The target is a bacterial spore coat protein U/FanG domain-containing protein.

Target sequence: MKKLLIANLCVAGLLSSAAWAGDTATVTVSATVVGTCQFNSNGTVGFTLDPSVGGNVTGTVSNPEFWCTKNASWTITDDLGLNEAGTQRNMKNAGTDLIPYSFGYTSTGTGEGKSTPITMNIAASVAEADYIDKPAGSYSDTVTLTIAP

Starting minibinder sequence: SKFTITIVAAIKMNEKEMADYFKALGKEVGVDLEPYFKNPTKKNLKKLRKIMKKHPSKRRELIQTLKIQLKRTPKKDKKLRKIIKKLLKALTQ

Computed backbone of the complex, before any changes:
């Protein structure tokens, strides 16, 4: 080095030119994303049953929304409700009267991330024969669903 | 994570059957609810909302029952429709 060789004060400075020569270092950065699922809302199914009209009735559904971590596989399971008889789901009035109903949904899939919620596709129905001779009133059931990644 | 689906069917009820339904529901929540159907004053509706807030499952059930009944209550039954609408407004606030 012209100044350093002449003055040679930086004999350490020949070292300082070498120390100034750019080396690189790396920093390893790591993160993990937890596979998780969460519901945003409960759902509802309503049946308007009128024996004077008759016919099979399709439920009016307000589907719950949920999200799962992107690409996480998810599974939904349920308890068959509060009024099951074997595998048959039932709605019950305040007494002992039962109305059988069908209830189905897509139970598996893949998450799309928290910003892209998934809406369930619940389908439910009641056959005419199952409500036509039942007393007037309100019949209810509660289905508890569990979602897991 | 867990969540619930509330399933409600209503076979069309007349005014007496609606009152009987509120009485039966009252037994389930431990407070007589029939007066709130029969006399839906502003004061009574505030009380109903407070009671049903403590029973969220039965509150959801009641709301669904009232929505179904409103759908099947003829427009000529102005009194019954007005009562149902007041109850729904109070419960969903």
């Amino acid at each position: 080095m012209k100044k350093l060789l002449i003055a040679n004060l930086c004999v350490a400075g020949l070292l300082s030119s070498a120390a100034w020569a750019g080396d690189t270092a790396t920093v390893t950065v790591s993160a993990t994303v937890v596979g998780t699922c969460q519901f945003n809302s409960n759902g509802t199914v309503g049946f308007t049953l009128d024996p004077s009209v008759g016919g099979n009735v399709t439920g009016t559904v307000s589907n719950p929304e949920f999200w799962c971590t992107k690409n996480a596989s998810w599974t939904i399971t349920d308890d068959l409700g509060l009024n099951e008889a074997g595998t048959q789901r039932n709605m019950k009035n305040a007494g002992t009267d039962l109305i059988p109903y069908s209830f189905g949904y897509t139970s598996t899939g893949t998450g799309e991330g928290k910003s892209t919620p998934i809406t369930m596709n619940i389908a439910a129905s009641v056959a005419e024969a199952d409500y036509i001779d039942k007393p007037a009133g309100s019949y209810s059931d509660t289905v508890t669903l569990t979602i897991a990644p | 994570s867990k969540f619930t689906i509330t399933i409600v069917a209503a076979i069309k009820m007349n005014e007496k059957e609606m009152a009987d339904y509120f009485k039966a529901l009252g037994k389930e929540v431990g407070v007589d609810l029939e007066p709130y159907f029969k006399n839906p004053t502003k004061k009574n509706l505030k009380k109903l909302r407070k009671i049903m807030k403590k029973h969220p499952s039965k509150r959801r059930e009641l709301i669904q029952t009232l929505k179904i009944q409103l759908k099947r209550t003829p427009k000529k039954d102005k009194k019954l429709r007005k009562i149902i609408k007041k109850l729904l407004k109070a419960l969903t606030q």

All structures and effects on binding described here are computed, not measured, and may be mistaken.

The first design carries A9→E/A10→L in the binder's N-terminal strand. A9 rests against target F47, L49 and M91, while A10 forms backbone hydrogen bonds with target F47 and L49. Predicted affinity decreases sharply, and the starting design remains the parent sequence. No reliable model of the complex emerges. A likely cause is that glutamate brings a larger, charged side chain into a hydrophobic site, although the leucine may also contribute.

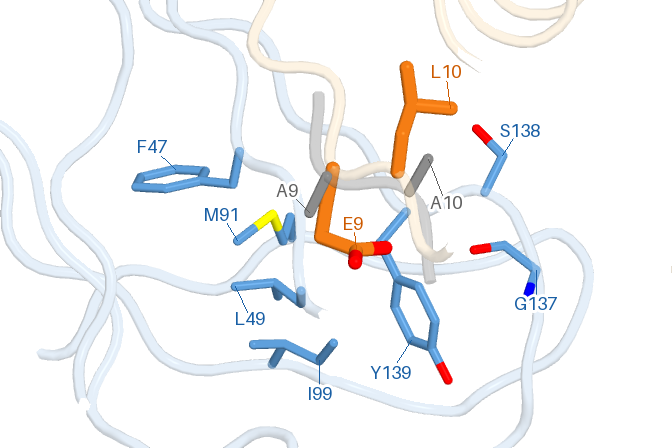
A9→E/A10→L near target F47, L49, M91 and Y139, with old side chains in gray, new ones in orange and target residues in blue. Each close-up shows one of several predicted models, with close polar atoms joined by dashes; the description keeps to bonds found in a majority of the models.

In I5→S/R72→H, the original strand isoleucine touches target G43, T44, P64, F103, I122 and L145, and the arginine, on helix 4, contacts target T48 and forms a salt bridge with D50. The predicted effect is roughly neutral, and the parent sequence is kept. S5 retains contact with target G43 and F103 and the backbone bond to V143, while H72 touches only T48. Backbone pairing may be enough to hold this part of the strand in place.

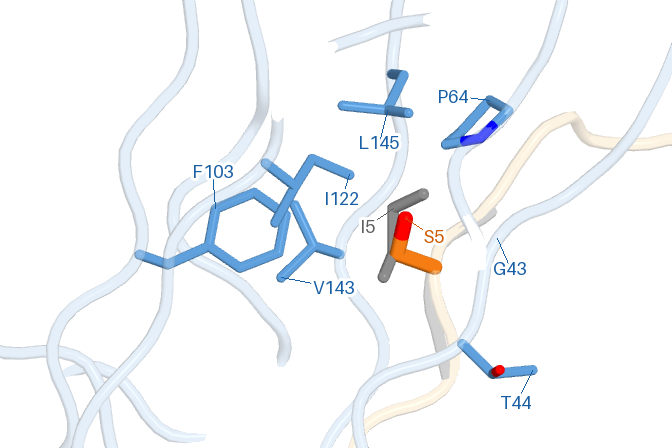
I5→S among target G43, P64, F103, I122 and L145.

V8→F/I11→L alters two strand positions. V8 pairs through its backbone with target V45 and F47, and I11 nestles among target L49, P51, K134, A136 and Y139. The substitutions are expected to reduce affinity greatly, and the binder cannot be placed with confidence. Both remove β-branched residues, which favor an extended strand, but the bulk of phenylalanine or the shape of leucine could equally be responsible.

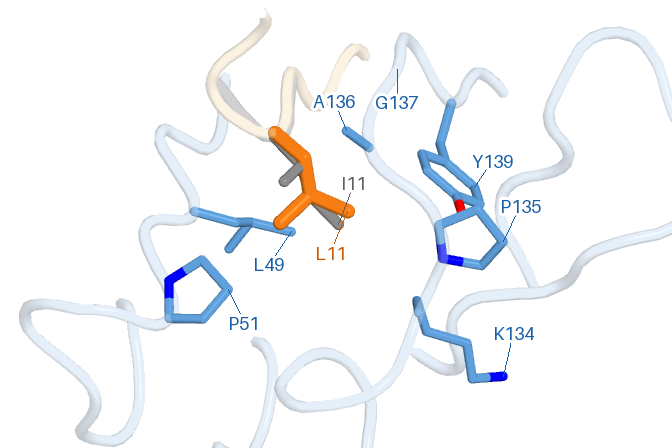
I11→L beside target L49, P51, K134 and Y139.

The next design is I7→L/V8→A. Next to the backbone-paired V8, binder I7 reaches into a largely hydrophobic pocket lined by target V45, F47, M91, Y101, F103 and V143. The pair is predicted to destabilize the complex severely, leaving no dependable bound structure. Since both replacements are nonpolar, side-chain shape or strand preference probably matters here as well as hydrophobicity.

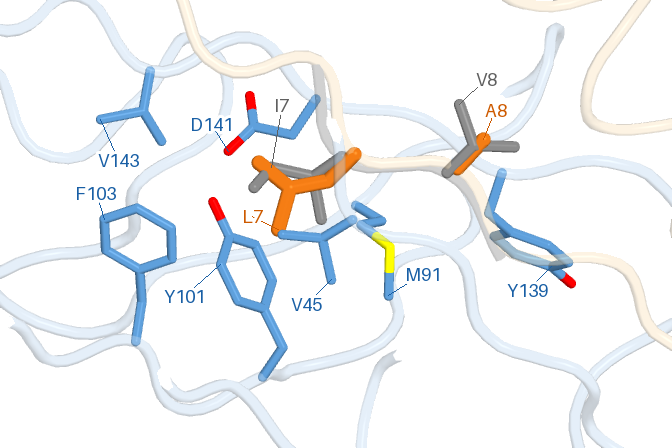
I7→L/V8→A with target V45, M91, Y101, F103 and V143.

I5→A/I11→Q replaces the isoleucine facing target P64, F103 and I122 and the one facing target L49 and P51. The predicted effect is strongly negative, and the binding geometry is uncertain. Because position 5 accepts a small serine, suspicion falls mainly on Q11, whose polar amide would be a poor partner for leucine and proline.

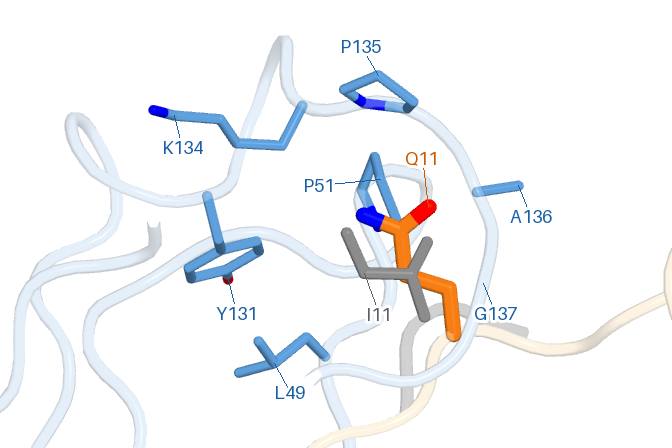
I11→Q near target L49, P51, Y131 and K134.

T4→K/R60→Q changes both the strand and helix 4. T4 hydrogen-bonds to target N42, pairs with the backbone of G43 and touches T142, whereas R60 only grazes target N42. Predicted affinity increases, and this design becomes the parent sequence. K4 keeps the T142 contact but loses the hydrogen bonds, and Q60 settles against target T44. The new helix contact may outweigh the losses on the strand, though neither substitution is tested alone.

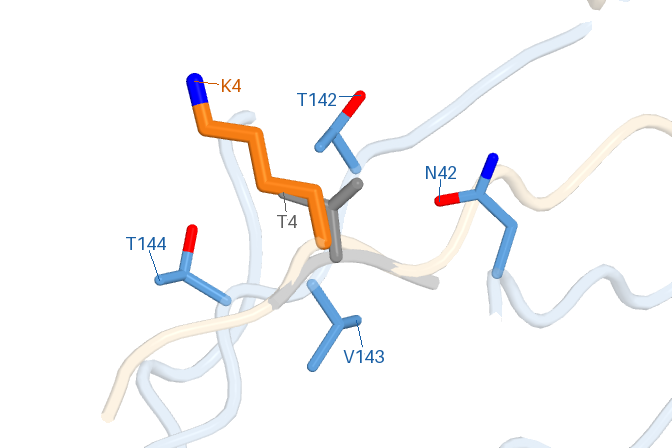
T4→K alongside target N42, T142 and T144.

Both substitutions in E61→L/I68→A lie on helix 4, where E61 hydrogen-bonds to target S140 and I68 leans on target F47 and T48. A large decrease in affinity is predicted relative to the new parent sequence, and no trustworthy arrangement of the chains is found. Leucine cannot accept the serine's hydrogen bond and alanine offers little packing surface, so the helix may lose support at both places.

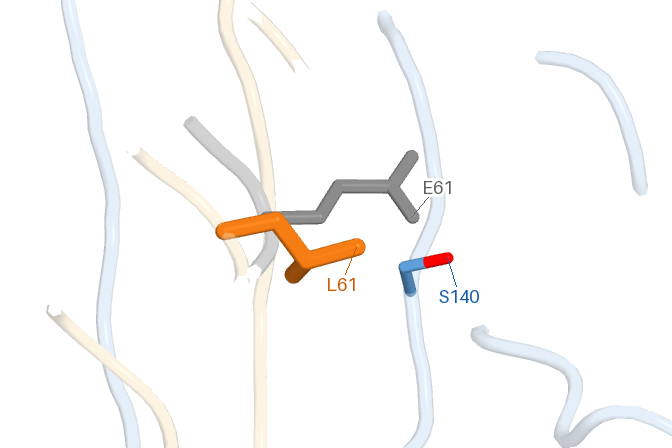
E61→L opposite target S140.

In K4→L/I7→N, the outgoing lysine touches target T142, and the isoleucine occupies the pocket around target V45, F47, M91 and V143. This design is expected to reduce affinity greatly. L4 contacts target T142 and T144 and regains backbone bonds to N42 and G43. N7 hydrogen-bonds to target Y101 but no longer reaches F47 or V143. That bond probably does not repay the cost of removing an amide from water and burying it among nonpolar groups.

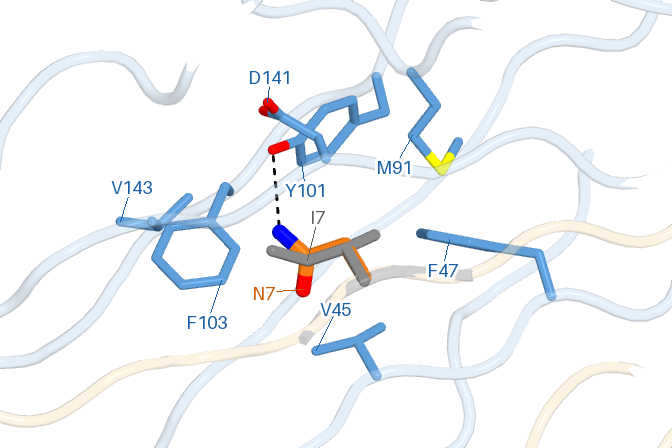
I7→N surrounded by target V45, F47, M91, Y101 and F103.

V8→Q/E61→V replaces the valine paired with target V45 and F47 and the glutamate bonded to target S140. Predicted affinity decreases steeply, and the model is too uncertain to assign contacts. A weaker strand preference at position 8, the loss of a hydrogen-bond acceptor at position 61, or both could account for this.

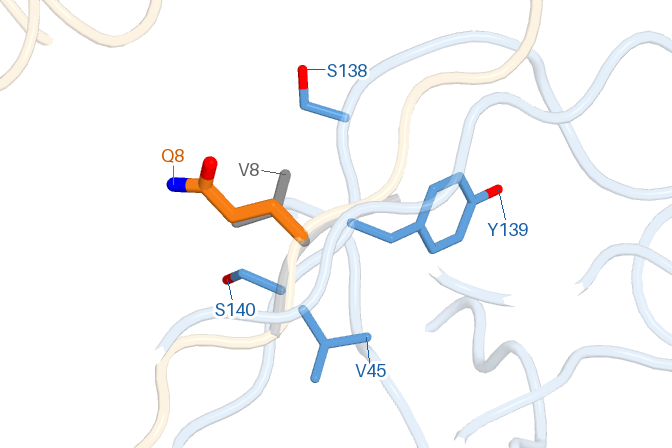
V8→Q near target V45, S138, Y139 and S140.

F3→A/T6→V lies early in the strand. F3 contacts target F39, S41, N42 and P64, and T6 pairs with the backbone of target G43 and V45. The predicted effect is strongly positive, and both substitutions join the parent sequence. A3 still touches F39, and V6 keeps the same backbone bonds. Nearby, binder S1 now meets target Q38, binder K2 hydrogen-bonds to target T146, and the backbone of binder K4 bonds to target N42. Removing the ring may let the strand end seat better, while valine preserves threonine's branching without its hydroxyl. Their separate contributions are unknown.

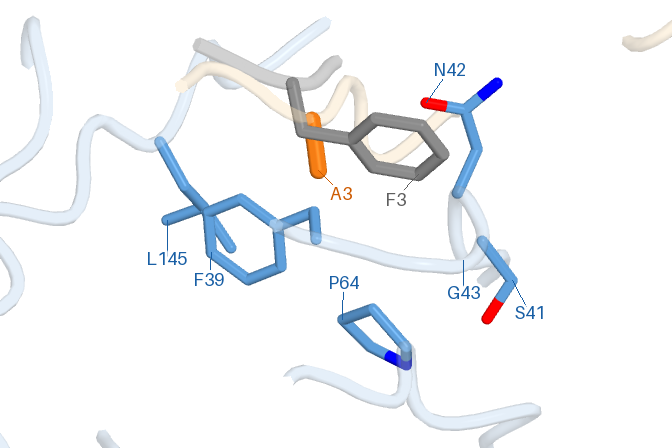
F3→A beside target F39, S41, N42 and P64.

With M13→Y/E61→N, the residues replaced are a loop methionine lying against target A136 and G137 and the helix glutamate bonded to target S140. The design is predicted to destabilize the complex considerably. Y13 touches only A136, N61 makes no lasting contact, and binder Q60 and Q64 both lose target T44. Asparagine may be too short to reach S140, loosening the helix, although the tyrosine could also shift the binder.

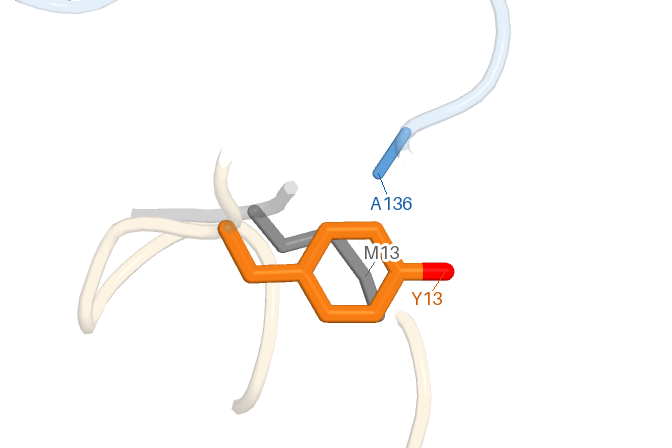
M13→Y next to target A136, with the old binder superimposed on the new pose.

A10→S/I68→A combines a strand position paired with target F47 and L49 and a helix position that now rests on target T48. Predicted affinity decreases, though less drastically than in the preceding design. S10 preserves the backbone bonds, but A68 scarcely reaches T48. Lost helix packing is the more visible explanation, without excluding a cost from serine.

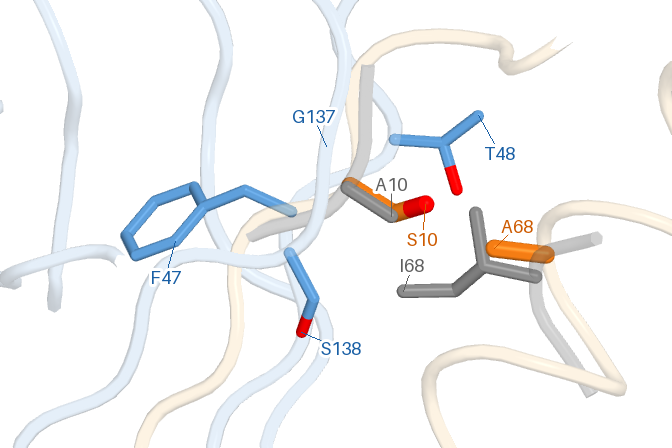
A10→S/I68→A with target F47, T48, G137 and S138.

I7→V/V8→L shortens the side chain in the pocket formed by target V45, F47, M91, Y101, F103 and V143, and lengthens its backbone-paired neighbor. The predicted effect is negative and large. V7 loses target F103, T142 and V143. L8 keeps its backbone bonds and adds a contact with target S140, while binder Q60 and Q64 lose their hold on target T44. An underfilled pocket and a helix nudged by the leucine are both plausible causes.

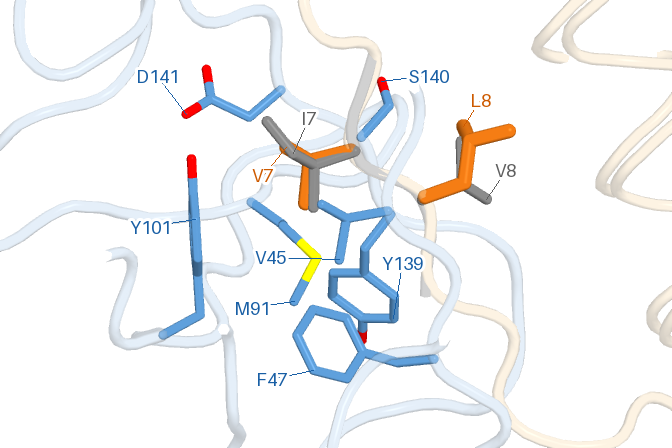
I7→V/V8→L among target V45, F47, M91, Y101 and S140.

In I7→H/E17→Y, the same pocket isoleucine is replaced along with a helix 1 glutamate that just brushes target A136. The substitutions are expected to reduce affinity severely and yield no credible docked structure. A rigid, polar imidazole probably suits the pocket poorly, consistent with the other designs that replace I7. The role of Y17 is unresolved.

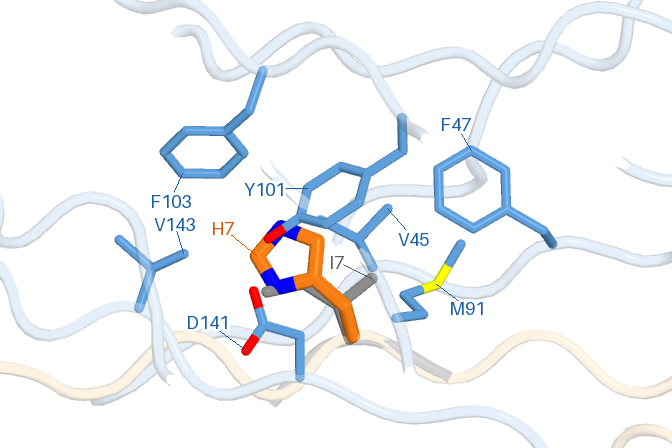
I7→H amid target V45, F47, M91, Y101 and F103.

A3→F/A9→W puts aromatic rings in place of two strand alanines, one touching target F39 and the other target F47, L49 and M91. Predicted affinity falls far below that of the parent sequence, and the binder's placement becomes unreliable. Earlier designs form a modelled complex with F3, so tryptophan overcrowding the site at position 9 is the likelier main cause.

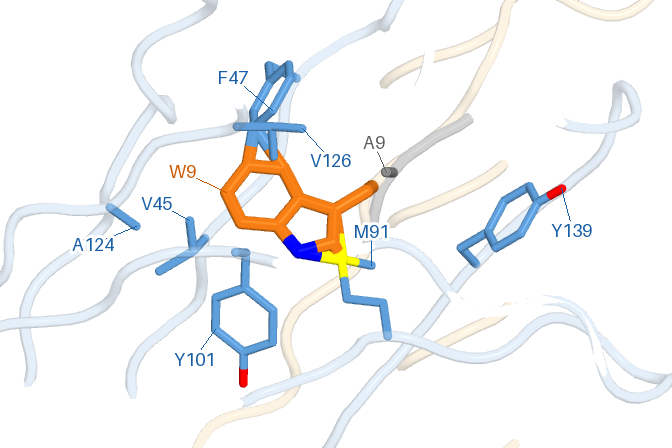
A9→W near target F47, M91, Y101, V126 and Y139.

Q64→L/K71→E returns to helix 4. Q64 contacts target T44 and hydrogen-bonds to the backbone of target V45, while K71 has no persistent partner on the target. This design is expected to enhance affinity and becomes the parent sequence. L64 gives up the hydrogen bond but stays against T44, and E71 gains a hydrogen bond to target T48. Threonine offers both a methyl group for packing and a hydroxyl for a carboxylate to bind, so either substitution could supply the benefit.

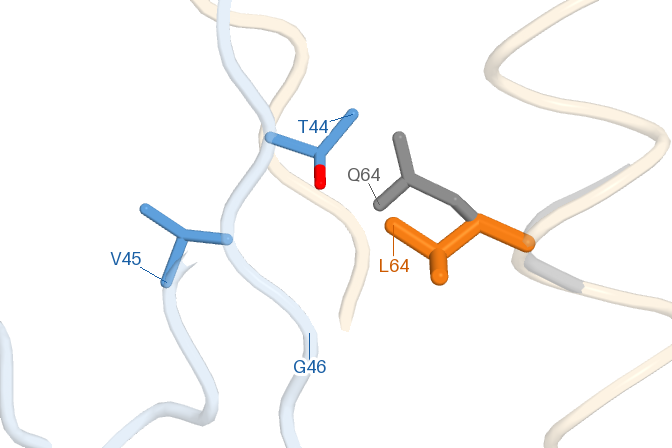
Q64→L beside target T44, V45 and G46.

K12→R/Y21→R replaces a loop lysine in light contact with target L49 and A136 and a helix 1 tyrosine lying against target S138. The pair is predicted to destabilize the complex strongly and is not retained. R12 remains peripheral. R21 hydrogen-bonds to S138, but binder T65 loses its own bond to that serine, and binder I7 loses contact with target T142. Arginine may merely displace an existing hydrogen bond while sacrificing the ring's packing.

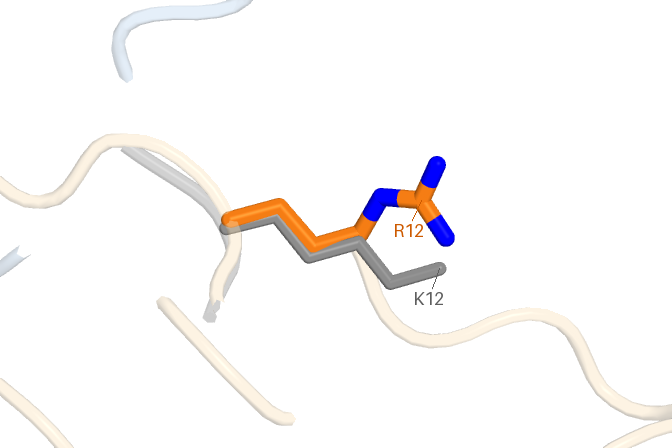
K12→R, with no target residue close enough to be drawn.

The best design overall carries F3→A/T4→K/T6→V/R60→Q/Q64→L/K71→E. Its interface is modelled with confidence, and its predicted affinity is much higher than that of the starting design.

Final sequence: SKAKIVIVAAIKMNEKEMADYFKALGKEVGVDLEPYFKNPTKKNLKKLRKIMKKHPSKRQELILTLKIQLERTPKKDKKLRKIIKKLLKALTQ

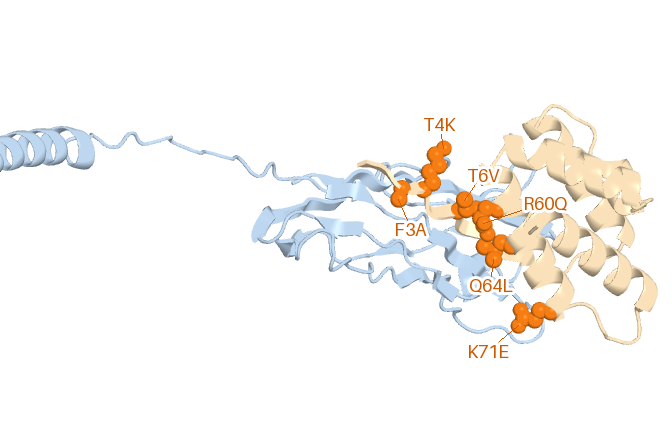
The whole final complex, with the target in pale blue, the binder in pale orange and side chains that differ from the start as orange spheres.

For this target, the predictions favor a binder strand that pairs along both edges, with target G43 to L49 on one side and G137 to I147 on the other. Its most sensitive stretch appears to be binder positions 7 to 11: isoleucine filling the hydrophobic pocket at 7, valine at 8, small alanines at 9 and 10, and isoleucine at 11. Designs with polar, charged or bulky replacements here all lose predicted affinity, as do those with conservative aliphatic swaps, although each substitution is seen only in a pair. The start of the strand is more adaptable. Alanine at 3 with valine at 6 is favored, lysine is accommodated at 4, and position 5 tolerates serine.

Beyond the strand, the predictions favor helices that complement the target's serines and threonines. Binder E61 and T65 hydrogen-bond to target S140 and S138, respectively, and binder Y21 packs against S138. Binder Q60 and L64 cover target T44, while binder I68 and E71 provide packing and a hydrogen bond at target T48. The salt bridge from binder R72 to target D50 appears dispensable. The changes to avoid are those that disturb positions 7 to 11, remove the glutamate at 61, or give up the packing side chains at 21 and 68.